# Nanobody designs against an Aquitalea DUF4936 protein

The target was a DUF4936 domain-containing protein from Aquitalea.

Target sequence: MISDFALLQSLQTIEESQPMSCELYVYYKICPEQAPLLLPRLRQMQAGLSAHGVQASLLCRQDEAQQDGLHTWMEVYRQVSDARMFTRQLQQALCDCGLDQVLTARHAEWFVPVAGEERQSRRRE

Starting nanobody, numbered sequentially: EVQLVESGGGLVQAGGSLRLSCVASGITVSKNVLAWYRQPPGNERDWVATILKGNTDYADSVKGRFTVSRDNAKNTLYLQMNSLEPEDTATYYCWDLQSRIWGQGTLVTVSS

Modelled complex:
């Protein structure tokens, strides 16, 4: 019999190496007067990106930063299966709507589910 | 120093047209995000239109009636306003997103 442990480790490696759904969080500061200029273009950009199977949303920080009158906005992209490809798609979409020259201080952070959390949810379901 | 100077406001009958100008200095209109806002008497300042890299966006209340454009040689932003309604009465402002500088405004009064 081929080692069951080697087979199980191979299957676990395949499952763990399968693309996990990634999430991208992109945040920056805007002033209130920028909102009506940015909002339609961001919504159009995100609608186009959603056609690639990504769930997009736009949030603002609940506790507004009042030191300089700036608000923090956050773009959220969920169900990203290929982070490198999506990064290129997002950059192209920014260029297409002209936001690449406006939103120059974008901070981007990639997240994945905490290890083991999805397995606990699947066992209960 | 960034300056934005609006002109072209005045009194016009409903259904008429006006073209507003915003002459810029200290920025290049082709490279900046520029917008028109308006402040109706006794109200808050409302967004009207934006131009960025030739892409234009409009508030729903002015779509199909107003057109934003620019002349890069004159470093000037324009707002062509057609089919004017009394509700379009406001002081119109030019705004530069990058510098956050406002113009002084130009008054448009639309009579019925």
């Amino acid at each position: 019999m081929i080692s069951d442990f080697a087979l199980l480790q191979s299957l676990q490696t395949i499952e763990e190496s399968q693309p996990m759904s990634c999430e991208l969080y992109v945040y920056y500061k805007i002033c209130p007067e920028q909102a009506p200029l940015l909002l339609p273009r961001l919504r159009q950009m995100q609608a186009g990106l959603s056609a690639h199977g990504v769930q997009a949303s736009l949030l603002c920080r609940q506790d507004e930063a009042q030191q300089d009158g700036l608000h923090t906005w956050m773009e959220v992209y969920r169900q990203v299966s290929d982070a490198r490809m999506f990064t290129r798609q997002l950059q192209q979409a920014l260029c297409d709507c002209g936001l690449d020259q406006v939103l120059t201080a974008r901070h981007a952070e990639w997240f994945v589910p905490v290890a083991g959390e999805e397995r606990q949810s699947r066992r209960r379901e | 120093e960034v300056q934005l100077v609006e002109s072209g406001g005045g009194l016009v009958q409903a259904g008429g047209s006006l073209r507003l100008s915003c002459v810029a200095s200290g920025i290049t209109v082709s490279k900046n995000v520029l917008a028109w806002y308006r402040q109706p008497p006794g109200n808050e300042r409302d967004w009207v239109a934006t131009i960025l890299k030739g892409n234009t966006d409009y508030a729903d209340s002015v779509k199909g009636r107003f057109t934003v454009s620019r002349d890069n040689a004159k470093n000037t932003l324009y707002l062509q306003m057609n089919s004017l309604e009394p509700e379009d009465t406001a002081t119109y402002y030019c705004w530069d997103l990058q510098s956050r500088i406002w113009g002084q405004g130009t008054l448009v009064t639309v009579s019925s």

All structures and binding outcomes here were computed by a model, and none was measured.

## Across the three CDRs

The first design carried A35->V + L52->H, in the binder's CDR1 and CDR2. The starting nanobody, as incumbent, had no reliable pose, so neither old residue had known partners. The pair weakened the predicted interaction. The variant's placement was also uncertain, leaving the loss unexplained.

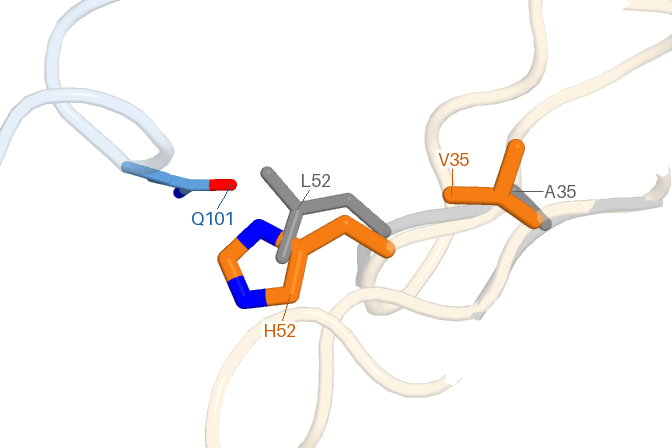
A35->V + L52->H near target Q101, with the old binder overlaid on the new pose, old side chains in gray, new ones in orange and target residues in blue. Each close-up shows one of several predicted models, with close polar atoms joined by dashes; the text goes by what most predictions agree on, which may be fewer bonds.

D57->W + W95->K changed CDR2 and CDR3 residues with no assignable contacts. Predicted affinity declined from the incumbent's. No dependable pose emerged, and neither mutation could be blamed alone.

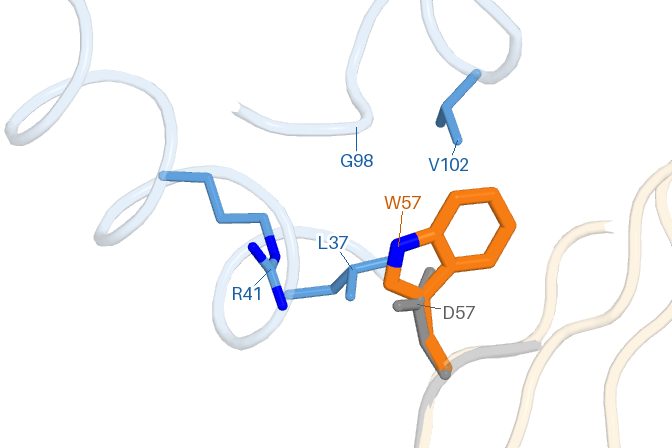
D57->W near target L37, R41, G98 and V102, with the old binder overlaid on the new pose.

L52->V shortened a CDR2 leucine whose partners were unknown. This variant was expected to bind about as well as the incumbent, and its position on the target remained unresolved.

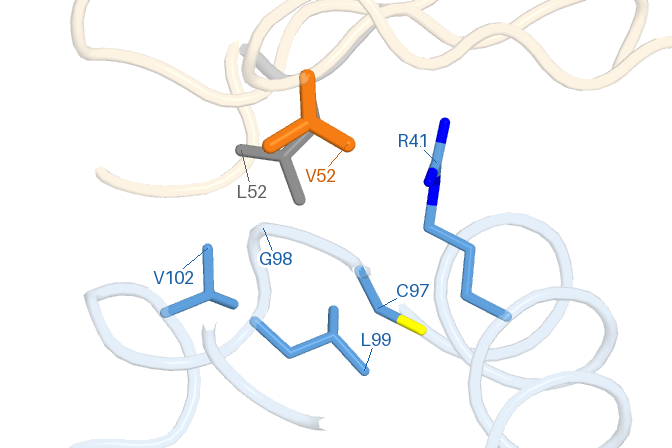
L52->V with target R41, C97, G98, L99 and V102.

L97->R put a positive charge in place of a CDR3 leucine, again without known contacts. It was computed to be unfavorable for binding. No trustworthy pose was available to show why.

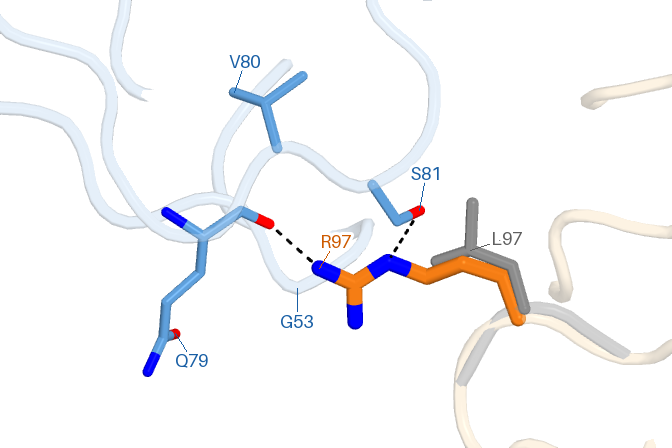
L97->R near target G53, Q79, V80 and S81, with the old binder overlaid on the new pose.

N55->Y + R100->F made two polar residues aromatic, in CDR2 and CDR3, neither with an established partner. The pair shifted modelled binding unfavorably. The complex stayed ill defined, and the starting sequence remained the incumbent.

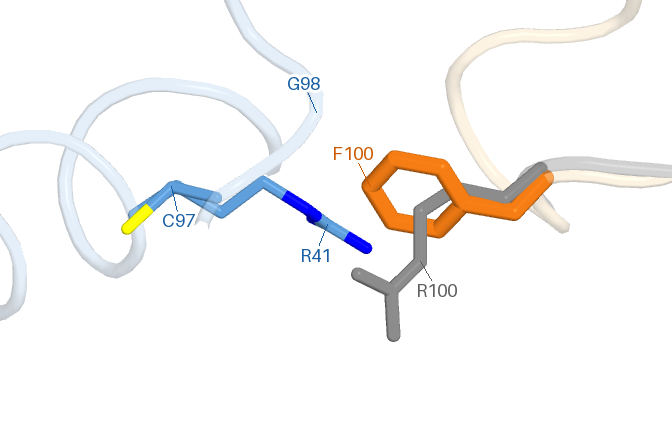
R100->F near target R41, C97 and G98, with the old binder overlaid on the new pose.

## CDR1 and CDR3

V33->F enlarged a CDR1 valine that had no defined contacts. It helped predicted binding and became the incumbent. A confident pose appeared, with the ring against target L37, L38, R41, L99 and V102. The phenylalanine probably anchored the binder by covering a largely hydrophobic patch between two helical stretches, which valine was too short to span.

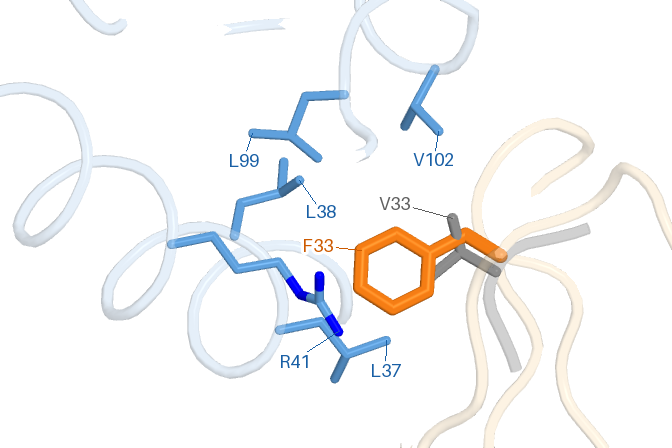
V33->F with target L37, L38, R41, L99 and V102.

W95->Y + L97->A reduced two CDR3 side chains. W95 had rested on target C31, E33, Q34 and L37. L97 had lain against target Q34, L37 and L38, with a backbone hydrogen bond to Q34. The pair strengthened the predicted interaction and was carried forward.

Y95 hydrogen-bonded to target Q34 and packed against Q34 and L37, while A97 kept the backbone bond and touched target V102. Elsewhere, binder W47 reached target P36, and target R41 gained a salt bridge from binder D57 and a hydrogen bond from the backbone of binder N55. Some contacts lapsed, including binder R100's hydrogen bond to target Q34. The smaller residues may have let the binder settle differently, though their contributions could not be separated.

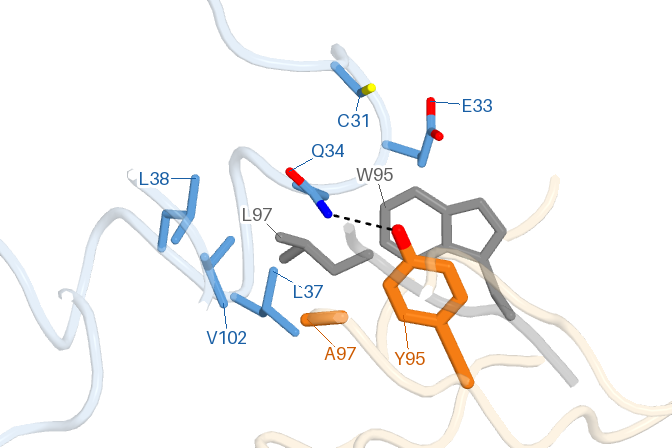
W95->Y + L97->A with target C31, E33, Q34, L37, L38 and V102.

## Position 100 and CDR2

R100->E reversed the charge of a CDR3 arginine that leaned on target C31. Computed affinity fell below the incumbent's. The glutamate only grazed target Q34, and its charge was plausibly unwelcome near the acidic target E33.

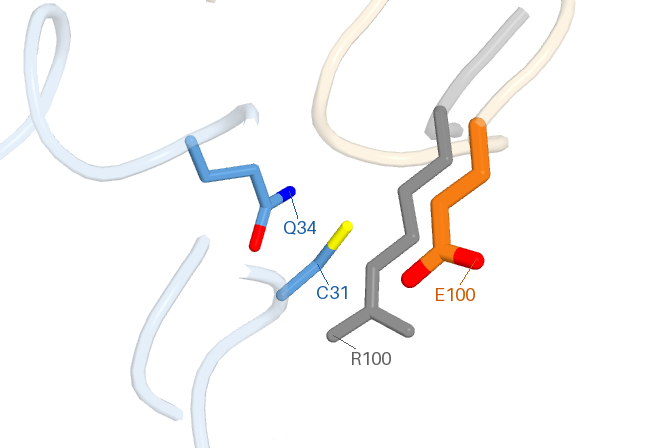
R100->E with target C31 and Q34.

D57->E + R100->G altered the binder's salt bridge partner for target R41 and its contact with target C31. The variant was predicted to bind less avidly than the incumbent. E57 merely brushed target P40 and R41, and G100 made no lasting contact. The longer acid may have fitted the salt bridge poorly, but the glycine could also have contributed.

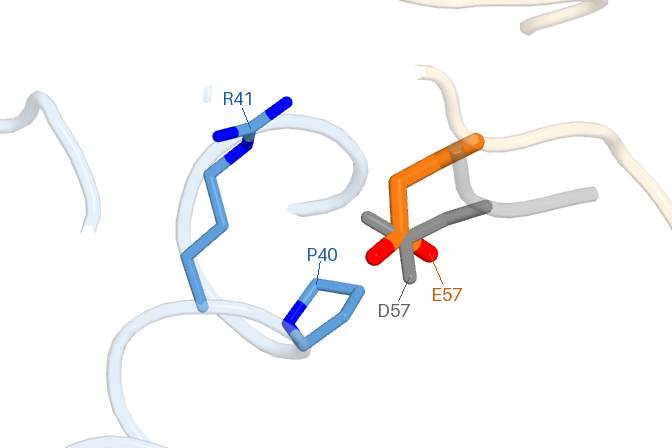
D57->E with target P40 and R41.

L52->V was tried in the current incumbent, where L52 sat against target G98. It was strongly favorable for predicted binding and became the incumbent. V52 touched both R41 and G98 on the target. Binder F33 and K53 also reached G98, and the backbone of binder K31 bonded to target Q101. Binder N55 lost its backbone bond to target R41, and binder Q98 left target V102.

Glycine has no side chain, so a shorter partner probably allowed a closer approach to target G98. The same mutation had made no evident difference earlier, suggesting that its value depended on the interface built since then.

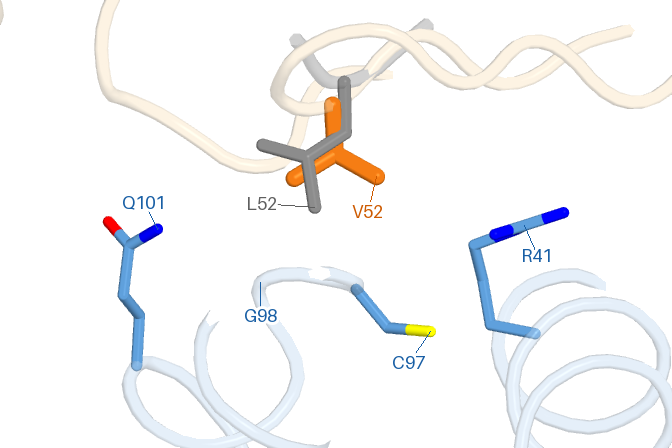
L52->V with target R41, C97, G98 and Q101.

## Along CDR3

Q98->K replaced a binder glutamine that hydrogen-bonded to target Q101 and packed against it. Modelled binding stayed where it was, and the incumbent was kept. Lysine retained the packing without the bond. The backbone of binder F33 bonded to Q101 instead, possibly compensating, while binder K53 lost contact with target G98.

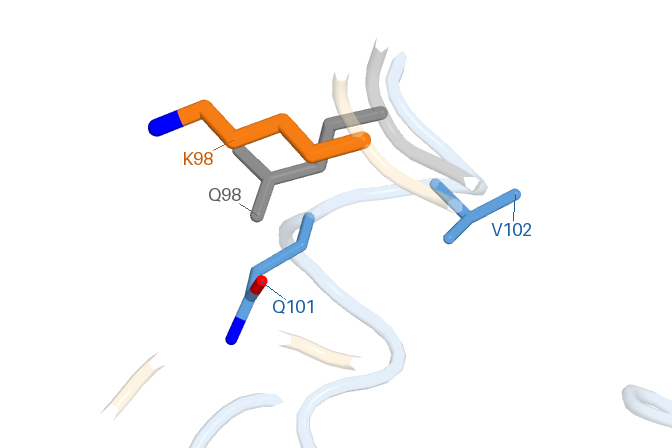
Q98->K with target Q101 and V102.

R100->N removed an arginine that by now both touched target C31 and formed a salt bridge with target E33. It neither helped nor hurt predicted binding and was not adopted. N100 had no stable partner, but binder framework residue R45 took over the salt bridge. Binder A97 exchanged its backbone bond to target Q34 for packing on target L37. The arginine thus seemed replaceable, perhaps because another could serve E33.

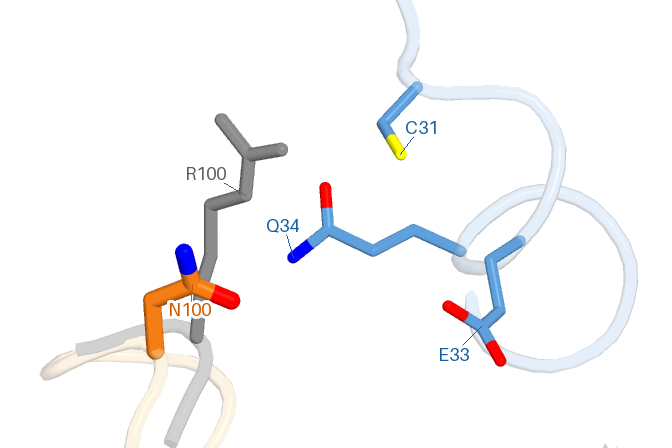
R100->N with target C31, E33 and Q34.

Q98->K + S99->T changed the binder glutamine bonded to target Q101 and a neighboring serine with no persistent contact. The computed interaction was neither stronger nor weaker than the incumbent's. Contacts shifted as they had for Q98->K alone, and T99 stayed unengaged, suggesting that position 99 contributed little.

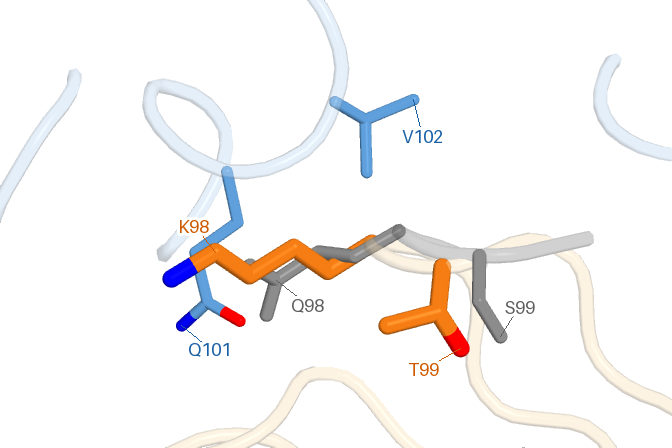
Q98->K + S99->T with target Q101 and V102.

Y95->F removed the hydroxyl from the binder tyrosine that hydrogen-bonded to target Q34 and lay against Q34 and L37. Predicted affinity dropped relative to the incumbent. The ring kept its packing, so the missing hydrogen bond was the likely cause.

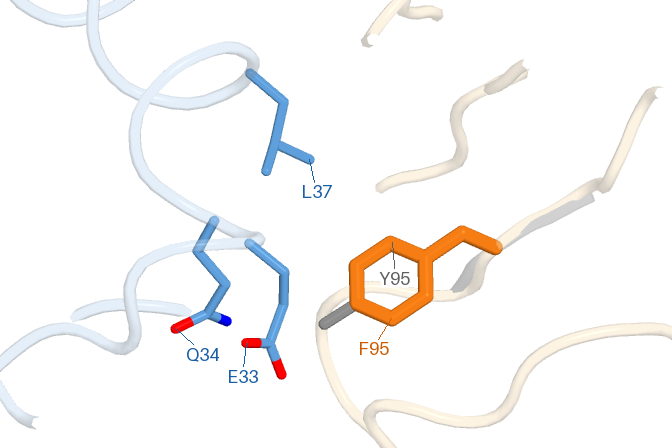
Y95->F with target E33, Q34 and L37.

Y95->G deleted the same side chain, with its contacts to target Q34 and L37. This variant was expected to bind far less avidly than the incumbent, and it had no reliable pose. The loss exceeded that with phenylalanine, which suggested that the ring mattered as well as the hydroxyl. Glycine may also have loosened the base of CDR3.

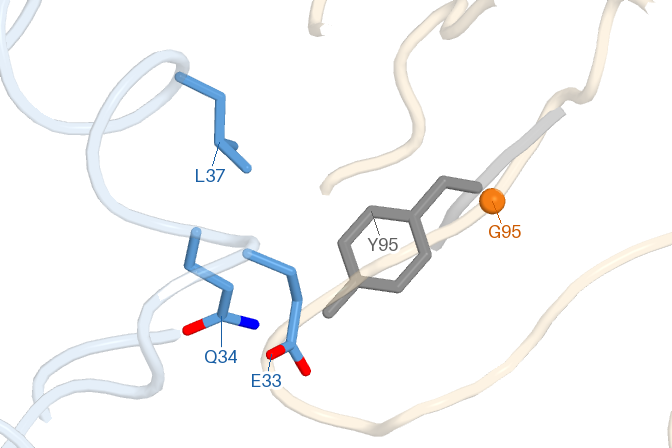
Y95->G near target E33, Q34 and L37, with the variant overlaid on the earlier design's pose.

## CDR2 and position 97

V52->P + N55->P put two prolines into CDR2. V52 had touched target R41 and G98. N55 had packed on target R41 and hydrogen-bonded to both R41 and the backbone of target D96. The pair was modelled as unfavorable for binding.

P52 touched only R41, and P55 held only a backbone bond to it. Binder K53 gained a backbone bond to R41 but lost target C95 and G98. Binder F33 left R41, and binder T50 met target L37. The prolines probably drew the loop away from the target's C95 to G98 stretch, though neither was tested alone.

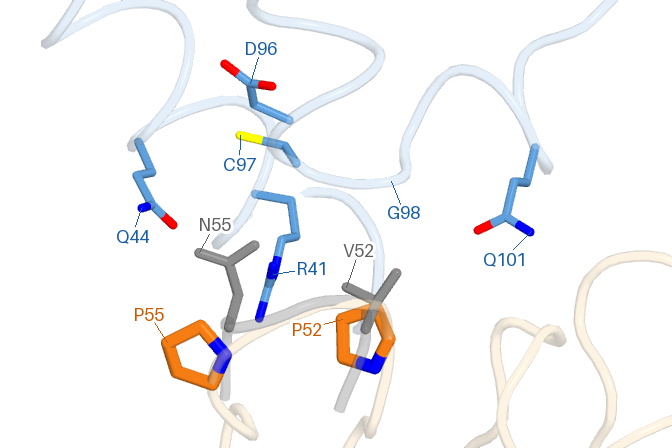
V52->P + N55->P with target R41, Q44, D96, C97, G98 and Q101.

V52->N + A97->Q made two small nonpolar residues polar. V52 had contacted target R41 and G98, while A97 had touched target V102 and bonded through its backbone to target Q34. The pair shifted predicted binding sharply downward, and the pose became uncertain. Amides may have been costly to bury at these close contacts, but either mutation could have been responsible.

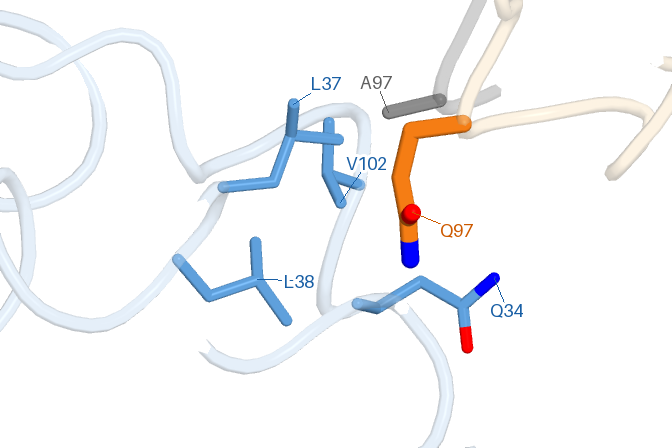
A97->Q with target Q34, L37, L38 and V102.

N55->Y replaced the binder asparagine bonded to target R41 and the D96 backbone. It neither helped nor hurt computed binding, so the incumbent stood. Y55 lost those bonds and lay against target R41 and C97, apparently an even trade of polar contacts for packing.

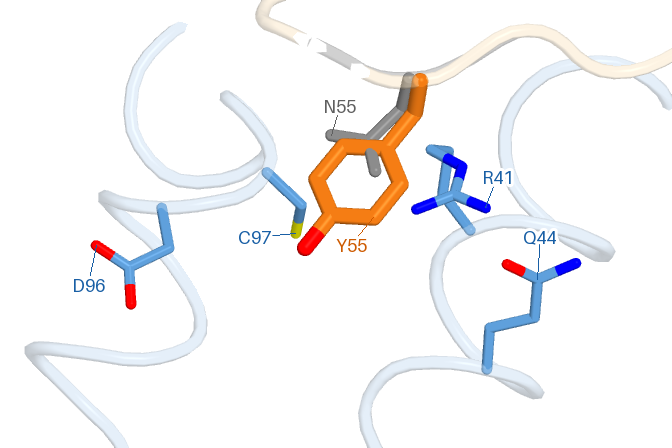
N55->Y with target R41, Q44, D96 and C97.

## What this target wants

The best design carried V33->F + L52->V + W95->Y + L97->A. It had a confident pose and was predicted to bind far better than the start.

Final sequence: EVQLVESGGGLVQAGGSLRLSCVASGITVSKNFLAWYRQPPGNERDWVATIVKGNTDYADSVKGRFTVSRDNAKNTLYLQMNSLEPEDTATYYCYDAQSRIWGQGTLVTVSS

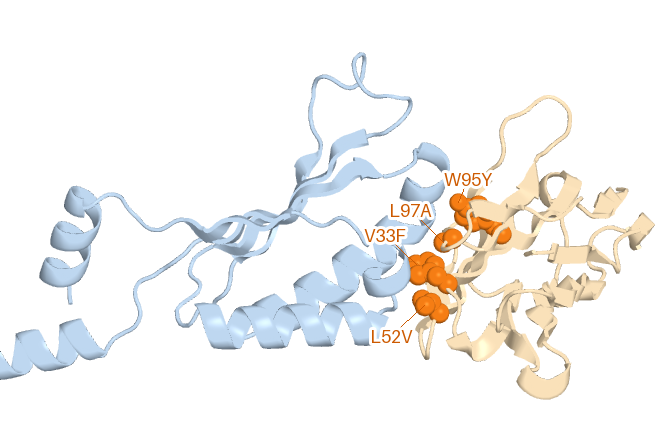
The whole final complex, with the target in pale blue, the binder in pale orange and side chains that differ from the start as orange spheres.

The predictions favored three binder residues most clearly: phenylalanine at 33 over target L37, L38 and V102, compact valine at 52 against target R41 and G98, and tyrosine at 95, offering both ring and hydroxyl to target Q34. Alanine at 97 and aspartate at 57, the salt bridge partner of target R41, also appeared suitable, although that evidence came from paired mutations. Binder framework residues Y37, W47 and W102 completed the modelled interface along target E33 to P40.

Binder positions 55, 98, 99 and 100 tolerated some substitutions without a predicted gain. The predictions argued against an acid at 100 and against stripping the hydroxyl or ring from Y95. They also disfavored prolines at 52 and 55 together and, most strongly among the pairs, amides at 52 and 97.